# Shaping a nanobody against a Methylovulum psychrotolerans toxin

The starting design is a 121-residue nanobody that sits across a helical face and a neighbouring strand of its target, a toxin from Methylovulum psychrotolerans. Every structure and binding outcome here is computed, not measured.

Target sequence: MGRYLFSNQAAADLADLYCYGYAHHGEQQADAYAESLRQTCHLLADYPLMNRERHEFMPPVHIHHHQQHLIVYRVEFDHIVIVRFLHNRMDIQRHLEDQYDS

Starting nanobody: QVQLQESGGGLEQPGGSLRLSCATSGVSVSRGFIGWYRQAPGKQRELVATFVGRVLPVYADFVEGRFTISRDNAKNTVYLQMNGLRPEDTAVYYCHALVRDSDDRALRHYWGQGTQVTVSS

Modelled complex:
């Protein structure tokens, strides 16, 4: 059974997207969306290679599309690490580069 | 009035265990974000573990399966069971809630005063 863990940035991303959804769509929809993300993170942990590894990023990552967001993750031997939750319109390259020392 | 009161910190040896408690009032521990952050000297406050709405808990990667967040709805309390403690876990641990202001669609951040955890080197 696969496990998933969150980077600090992914946890901050989750808080931000929850606040945004709450403000624009209310608590019920924010909770439902968060639950759908959780269920998808479980799916990715069970089938980590369902998305191809993207070598155009450094380090390489996997990217899964989930409604309004991209779930960016890396695959470890016995679990995955959710690296970011990015909105679909974000510049993936620029936001992944912000993880290093800034 | 939302109030968060942490307890259970202290001095421990490497490999030891502590259980932190956060007694809450004015907020339900079964809704919104509620969980734990920590801040070591000279570092930014960082997530340790949190509940997100009714979904399962979310853990930071450095936890590595050593900590478990839980809640007791009857006591309106959130817990952090910390096992396998390491010197790098030394920090002030804060209870955090992100909850709705009563008449507003906006969420507000609430923080406890913190409880010191020290793991000897």
């Amino acid at each position: 059974m696969g496990r998933y863990l969150f980077s600090n940035q992914a946890a901050a991303d989750l808080a931000d997207l929850y606040c945004y959804g709450y403000a624009h769509h209310g608590e019920q929809q924010a909770d439902a969306y968060a639950e759908s993300l959780r269920q998808t993170c479980h799916l990715l942990a069970d089938y980590p290679l369902m998305n191809r590894e993207r070598h155009e990023f450094m380090p390489p990552v996997h990217i899964h599309h989930h409604q309004q967001h991209l779930i960016v993750y890396r695959v470890e031997f016995d679990h995955i690490v959710i690296v970011r939750f990015l909105h679909n319109r974000m510049d993936i390259q620029r936001h992944l580069e912000d993880q290093y020392d800034s | 009035q939302v109030q968060l009161q942490e307890s259970g910190g202290g001095l421990e040896q490497p490999g030891g265990s502590l259980r932190l408690s956060c007694a809450t009032s004015g907020v339900s521990v079964s809704r919104g974000f509620i969980g734990w952050y920590r801040q070591a000297p000279g570092k930014q406050r960082e997530l340790v573990a949190t509940f997100v709405g009714r979904v399962l808990p979310v853990y930071a990667d450095f936890v590595e399966g050593r900590f478990t967040i839980s809640r007791d709805n009857a006591k309106n309390t959130v817990y952090l069971q910390m096992n396998g403690l390491r010197p790098e876990d030394t920090a002030v641990y804060y209870c955090h809630a992100l909850v709705r202001d009563s008449d507003d669609r906006a969420l507000r951040h609430y923080w406890g005063q913190g409880t010191q955890v020290t793991v000897s080197s």

Numbering runs sequentially along each chain, without an antibody scheme. The nanobody's Phe33, in CDR1, rests on toxin Leu14, Ala15 and Tyr18. CDR3 covers toxin Tyr18, Cys19 and Tyr22, CDR2 reaches toxin Glu35 and Arg38, and nanobody Tyr59 and Asp61 form backbone hydrogen bonds with toxin Phe6.

Each variant mutates the nanobody and is compared with the working design, the best one so far.

## R100S

Arg100 in CDR3 leans on toxin Tyr22. What happens when it shrinks to serine?

Prediction: The variant far outperforms the start in silico and becomes the working design. Ser100 only grazes Tyr22, while nanobody Leu98 gains toxin Ala15. Shedding a bulky side chain may let the loop settle closer.

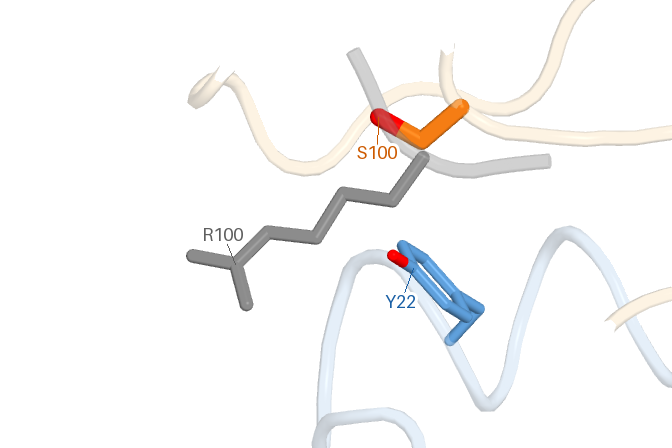
R100S beside toxin Tyr22, with the old side chain gray, the new one orange and target residues blue. Dashes in these pictures mark polar contacts in a single prediction; the text counts only contacts that most of the models share.

## G53K

Gly53 in CDR2 just brushes toxin Asp31. How does lysine fare?

Prediction: It underperforms badly in silico and is dropped. Lys53 meets toxin Tyr18 and forms salt bridges with Glu27 and Asp31, but nanobody Val52 loses Tyr18 and Leu56 loses toxin Arg38. Here the new bridges may cost the surrounding loop its fit.

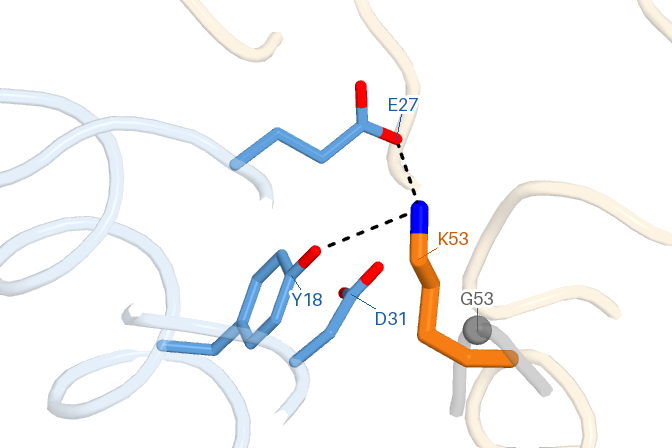
G53K with toxin Tyr18, Glu27 and Asp31.

## P57I

Pro57 in CDR2 makes glancing contact with toxin Arg38. What does isoleucine do?

Prediction: P57I outperforms the working design in silico and is kept. Ile57 merely skims toxin Tyr4, so contacts explain little. Removing proline may relax the backbone.

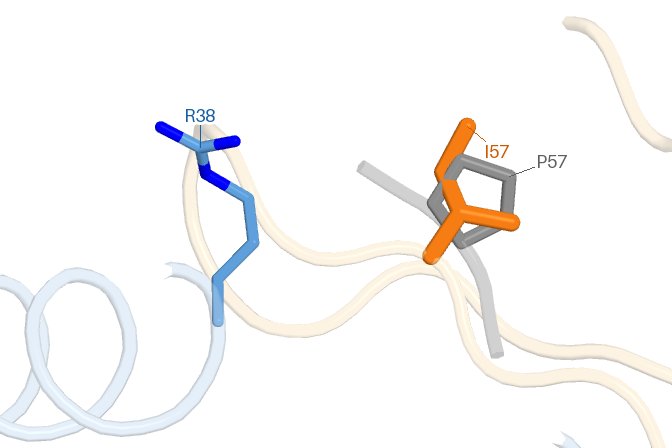
P57I near toxin Arg38.

## V55P + R105I

Val55 in CDR2 touches toxin Glu35, and Arg105 in CDR3 lies against toxin Tyr22 and Ala23. How do proline and isoleucine compare?

Prediction: The pair underperforms by a wide margin in silico and is discarded. Pro55 adds toxin Asp31 and Ala34, while Ile105 keeps only Ala23. A constrained CDR2 or the lost Tyr22 contact could be responsible.

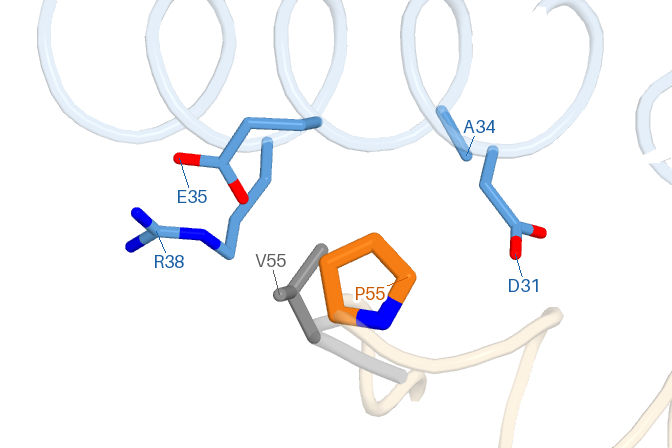
V55P among toxin Asp31, Ala34, Glu35 and Arg38.

## G53E + R105N

Gly53 lies at the fringe of toxin Tyr18 and Asp31, and Arg105 still meets Tyr22 and Ala23. What follows from glutamate and asparagine?

Prediction: In silico, the variant underperforms heavily and is set aside. It has no reliable modelled placement. Repulsion between Glu53 and toxin Glu27 and Asp31 is plausible, but neither mutation is isolated.

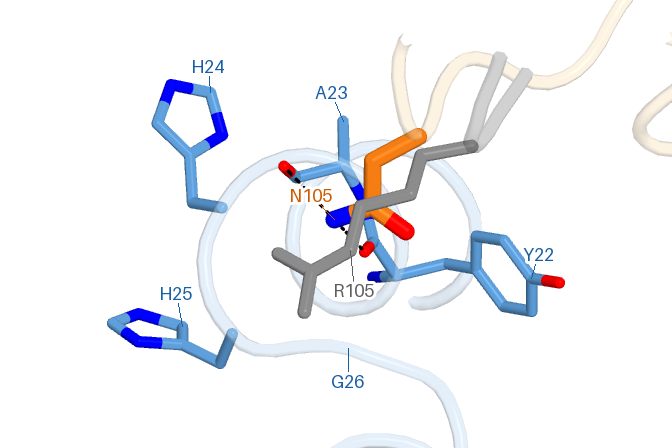
R105N beside toxin Tyr22 through Gly26.

## L107W

Leu107 in CDR3 nestles against toxin Tyr18, Cys19 and Tyr22. What about tryptophan?

Prediction: Tryptophan underperforms sharply in silico, so leucine stays. Trp107 keeps the same partners, but nanobody Phe33, Leu98 and Arg105 lose toxin Leu14, Ala15 and Ala23, respectively. Despite some CDR2 gains, the large ring probably props the surfaces apart.

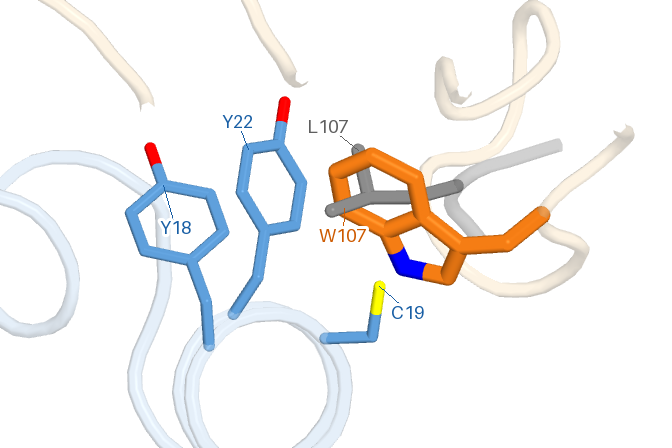
L107W against toxin Tyr18, Cys19 and Tyr22.

## V55I + L56M

In CDR2, Val55 contacts toxin Glu35 and Leu56 contacts toxin Arg38. How do isoleucine and methionine fit?

Prediction: Together they outperform the working design in silico, and both carry forward. Ile55 retains Glu35, while Met56 reaches toxin Leu14 and Ala34 as well as Arg38. Flexible methionine may fill the space better, though the credit cannot be split.

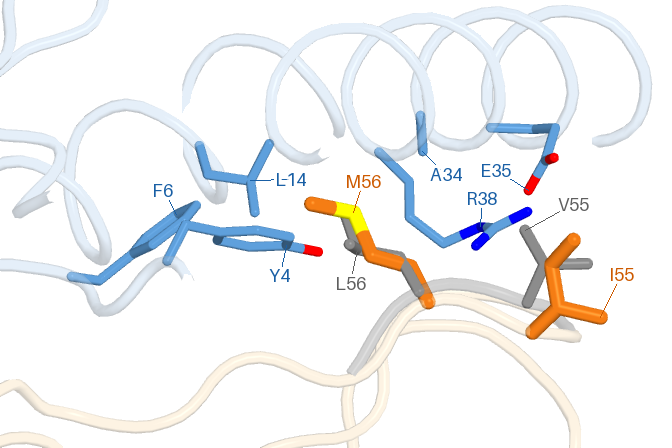
V55I + L56M with toxin Tyr4, Phe6, Leu14, Ala34, Glu35 and Arg38.

## G53K + L107S

Gly53 remains in faint contact with toxin Tyr18 and Asp31, while Leu107 covers Tyr18, Cys19 and Tyr22. What if they become lysine and serine?

Prediction: This combination outperforms in silico and becomes the working design. Lys53 hydrogen-bonds to Tyr18 and forms salt bridges with toxin Glu27 and Asp31. Ser107 touches only Cys19. Nanobody Ile55 gains toxin Asp31, Ala34 and a backbone hydrogen bond to Arg38.

Lysine fared poorly earlier, so context seems to matter. The smaller Ser107 may give Tyr18 room, or the intervening CDR2 mutations may accommodate the lysine.

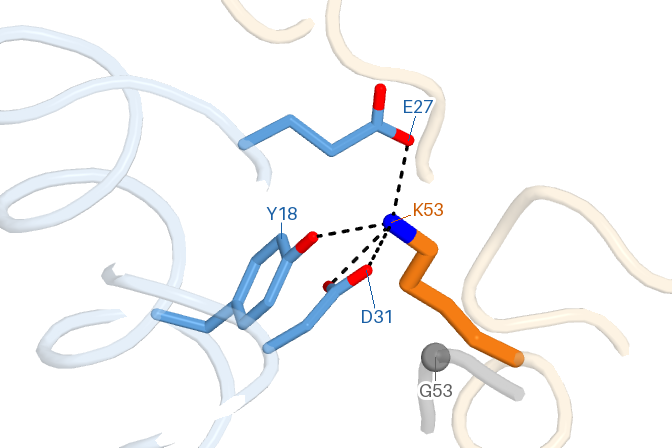
G53K alongside toxin Tyr18, Glu27 and Asp31.

## M56E + S102G

Met56 now sits against toxin Tyr4, Phe6 and Arg38, and Ser102 in CDR3 has a backbone hydrogen bond to toxin Tyr22. How do glutamate and glycine perform?

Prediction: They underperform severely in silico and are rejected. Glu56 hydrogen-bonds to Tyr4 but loses Phe6, while Gly102 keeps the Tyr22 bond. A charge may suit the aromatic patch poorly, and glycine could also loosen CDR3.

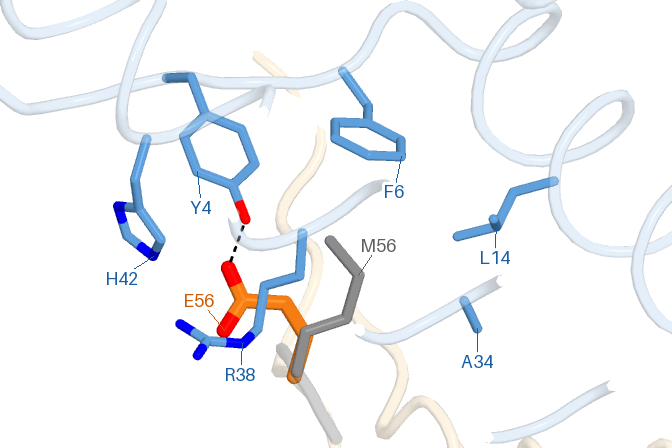
M56E with toxin Tyr4, Phe6, Leu14, Ala34, Arg38 and His42.

## F33I + D101L

Phe33 spans toxin Leu14, Ala15 and Tyr18, whereas Asp101 in CDR3 hardly reaches toxin Tyr22. What do isoleucine and leucine bring?

Prediction: The working design stays, as this pair greatly underperforms it in silico. Ile33 only grazes Tyr18, and Leu101 finds no stable partner. Lost hydrophobic coverage probably contributes.

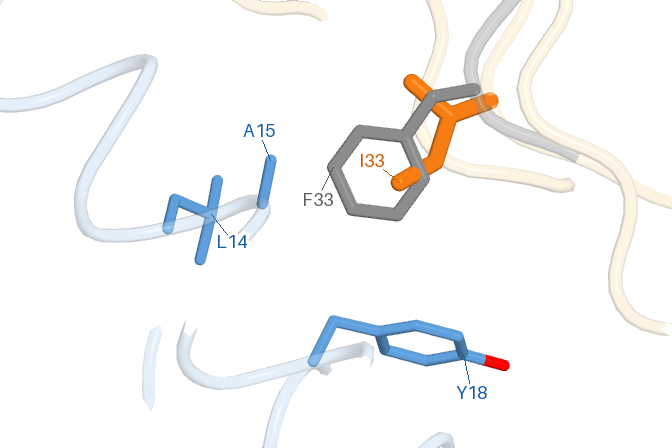
F33I facing toxin Leu14, Ala15 and Tyr18.

## Y59K + R105N

Tyr59 in CDR2 pairs its backbone with toxin Phe6. Arg105 lies on toxin Tyr22 and Ala23 and hydrogen-bonds to the latter's backbone. What changes with lysine and asparagine?

Prediction: The variant underperforms in silico and is not kept. Lys59 preserves the pairing, but Asn105 loses Tyr22 and the hydrogen bond. Asparagine may be too short, although either mutation could matter.

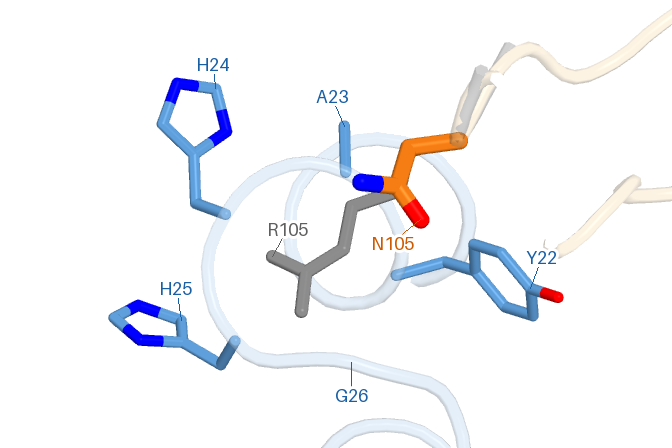
R105N near toxin Tyr22, Ala23 and His24.

## I55K + R105V

Ile55 contacts toxin Asp31, Ala34, Glu35 and Arg38, while Arg105 holds Tyr22 and Ala23. Where do lysine and valine lead?

Prediction: Both are dropped after underperforming drastically in silico. The model cannot place this nanobody with confidence, so contacts offer no explanation. Disturbing both loops at once may be too much.

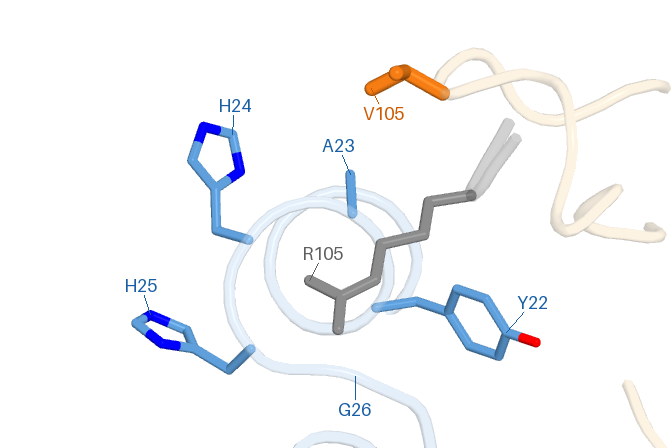
R105V laid onto the earlier design's pose, beside toxin Tyr22 through Gly26.

## F33I

Phe33 covers toxin Leu14, Ala15 and Tyr18. How does isoleucine do by itself?

Prediction: It underperforms in silico, less steeply than with D101L, and phenylalanine stays. Ile33 keeps only Tyr18, suggesting that a broad ring is better able to span this patch.

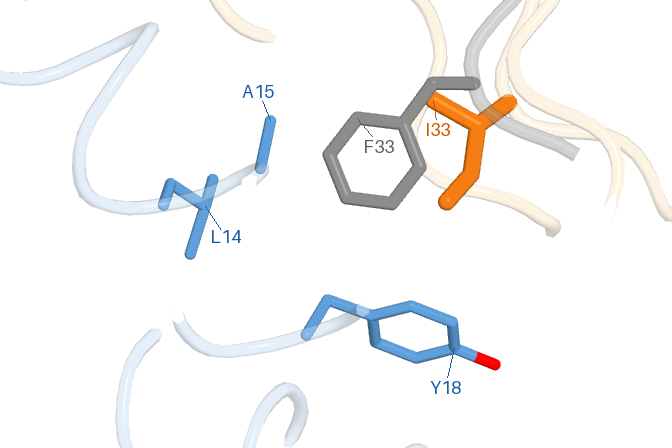
F33I with toxin Leu14, Ala15 and Tyr18.

## V52L + D101I

Val52 in CDR2 lightly touches toxin Leu14, as Asp101 does toxin Tyr22. What comes of leucine and isoleucine?

Prediction: The result is about level in silico, leaving the working design unchanged. Leu52 gains toxin Tyr18 while nanobody Lys53 loses it, which looks like an even trade. Ile101 remains peripheral.

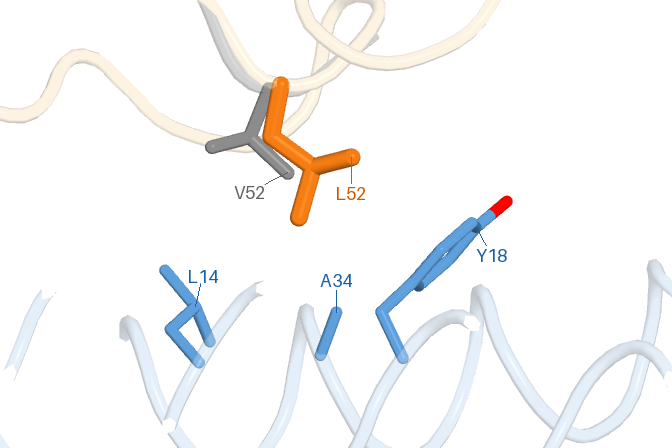
V52L among toxin Leu14, Tyr18 and Ala34.

## Y59V

Tyr59 meets toxin Phe6 backbone to backbone. What is the effect of valine?

Prediction: Valine roughly matches tyrosine in silico and is not adopted. Val59 keeps the pairing and adds toxin Leu5, though nanobody Phe33 loses Leu14. The backbone appears to matter more here than the ring.

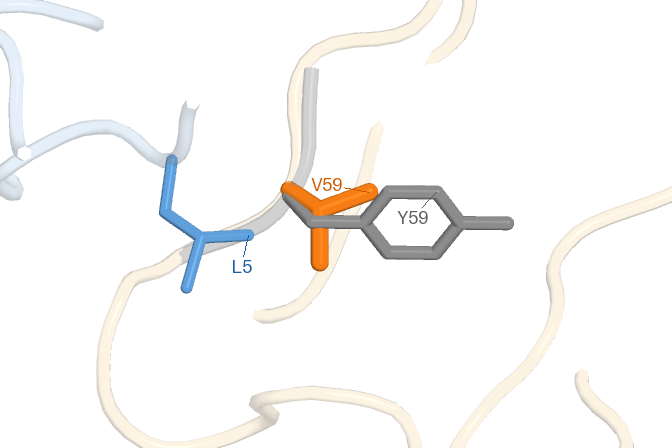
Y59V next to toxin Leu5.

## K53P + S102T

Lys53 engages toxin Tyr18, Glu27 and Asp31, and Ser102 has its backbone bond to Tyr22. How do proline and threonine fare?

Prediction: In silico they underperform, and neither is kept. Pro53 retains only Tyr18 contact, and Thr102 loses the Tyr22 bond. Nanobody Arg54 takes over the salt bridges, apparently without making up for the combined losses.

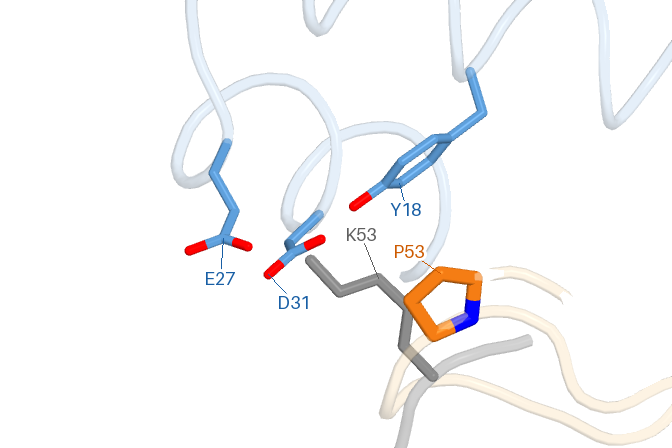
K53P with toxin Tyr18, Glu27 and Asp31.

## What this toxin wants from a binder

The best design carries G53K + V55I + L56M + P57I + R100S + L107S. It far outperforms the start in silico, with a confidently predicted interface.

Final nanobody: QVQLQESGGGLEQPGGSLRLSCATSGVSVSRGFIGWYRQAPGKQRELVATFVKRIMIVYADFVEGRFTISRDNAKNTVYLQMNGLRPEDTAVYYCHALVSDSDDRASRHYWGQGTQVTVSS

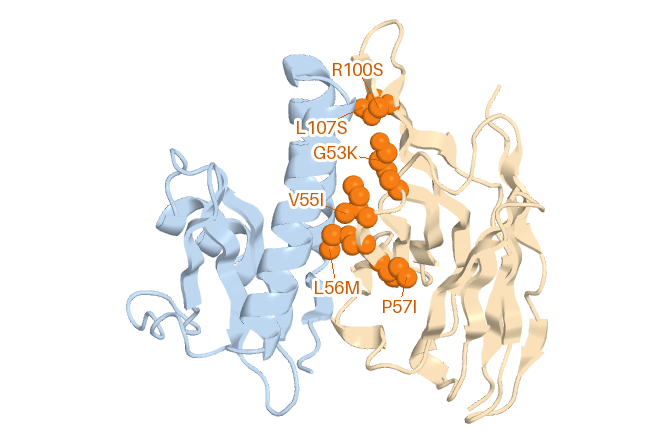
The final complex, with the toxin pale blue, the nanobody pale orange and side chains that differ from the start as orange spheres.

The predictions favor an aromatic Phe33 over toxin Leu14, Ala15 and Tyr18, with nanobody Leu98 against Ala15 and Cys19. In CDR2, they favor hydrophobic Ile55 along the toxin's Asp31 to Arg38 helix and Met56 against its Tyr4 and Phe6. Lys53 complements toxin Glu27 and Asp31, provided its surroundings suit it. Nanobody positions 59 and 61 supply backbone pairing with Phe6.

In CDR3, the predictions favor a small residue at 100, tolerate one at 107, and lean toward keeping long Arg105 on toxin Tyr22 and Ala23, although it was never changed alone. They argue against tryptophan at 107 and isoleucine at 33. On the weaker evidence of paired mutations, they also discourage acids at 53 or 56, proline at 53 or 55, and lysine at 55.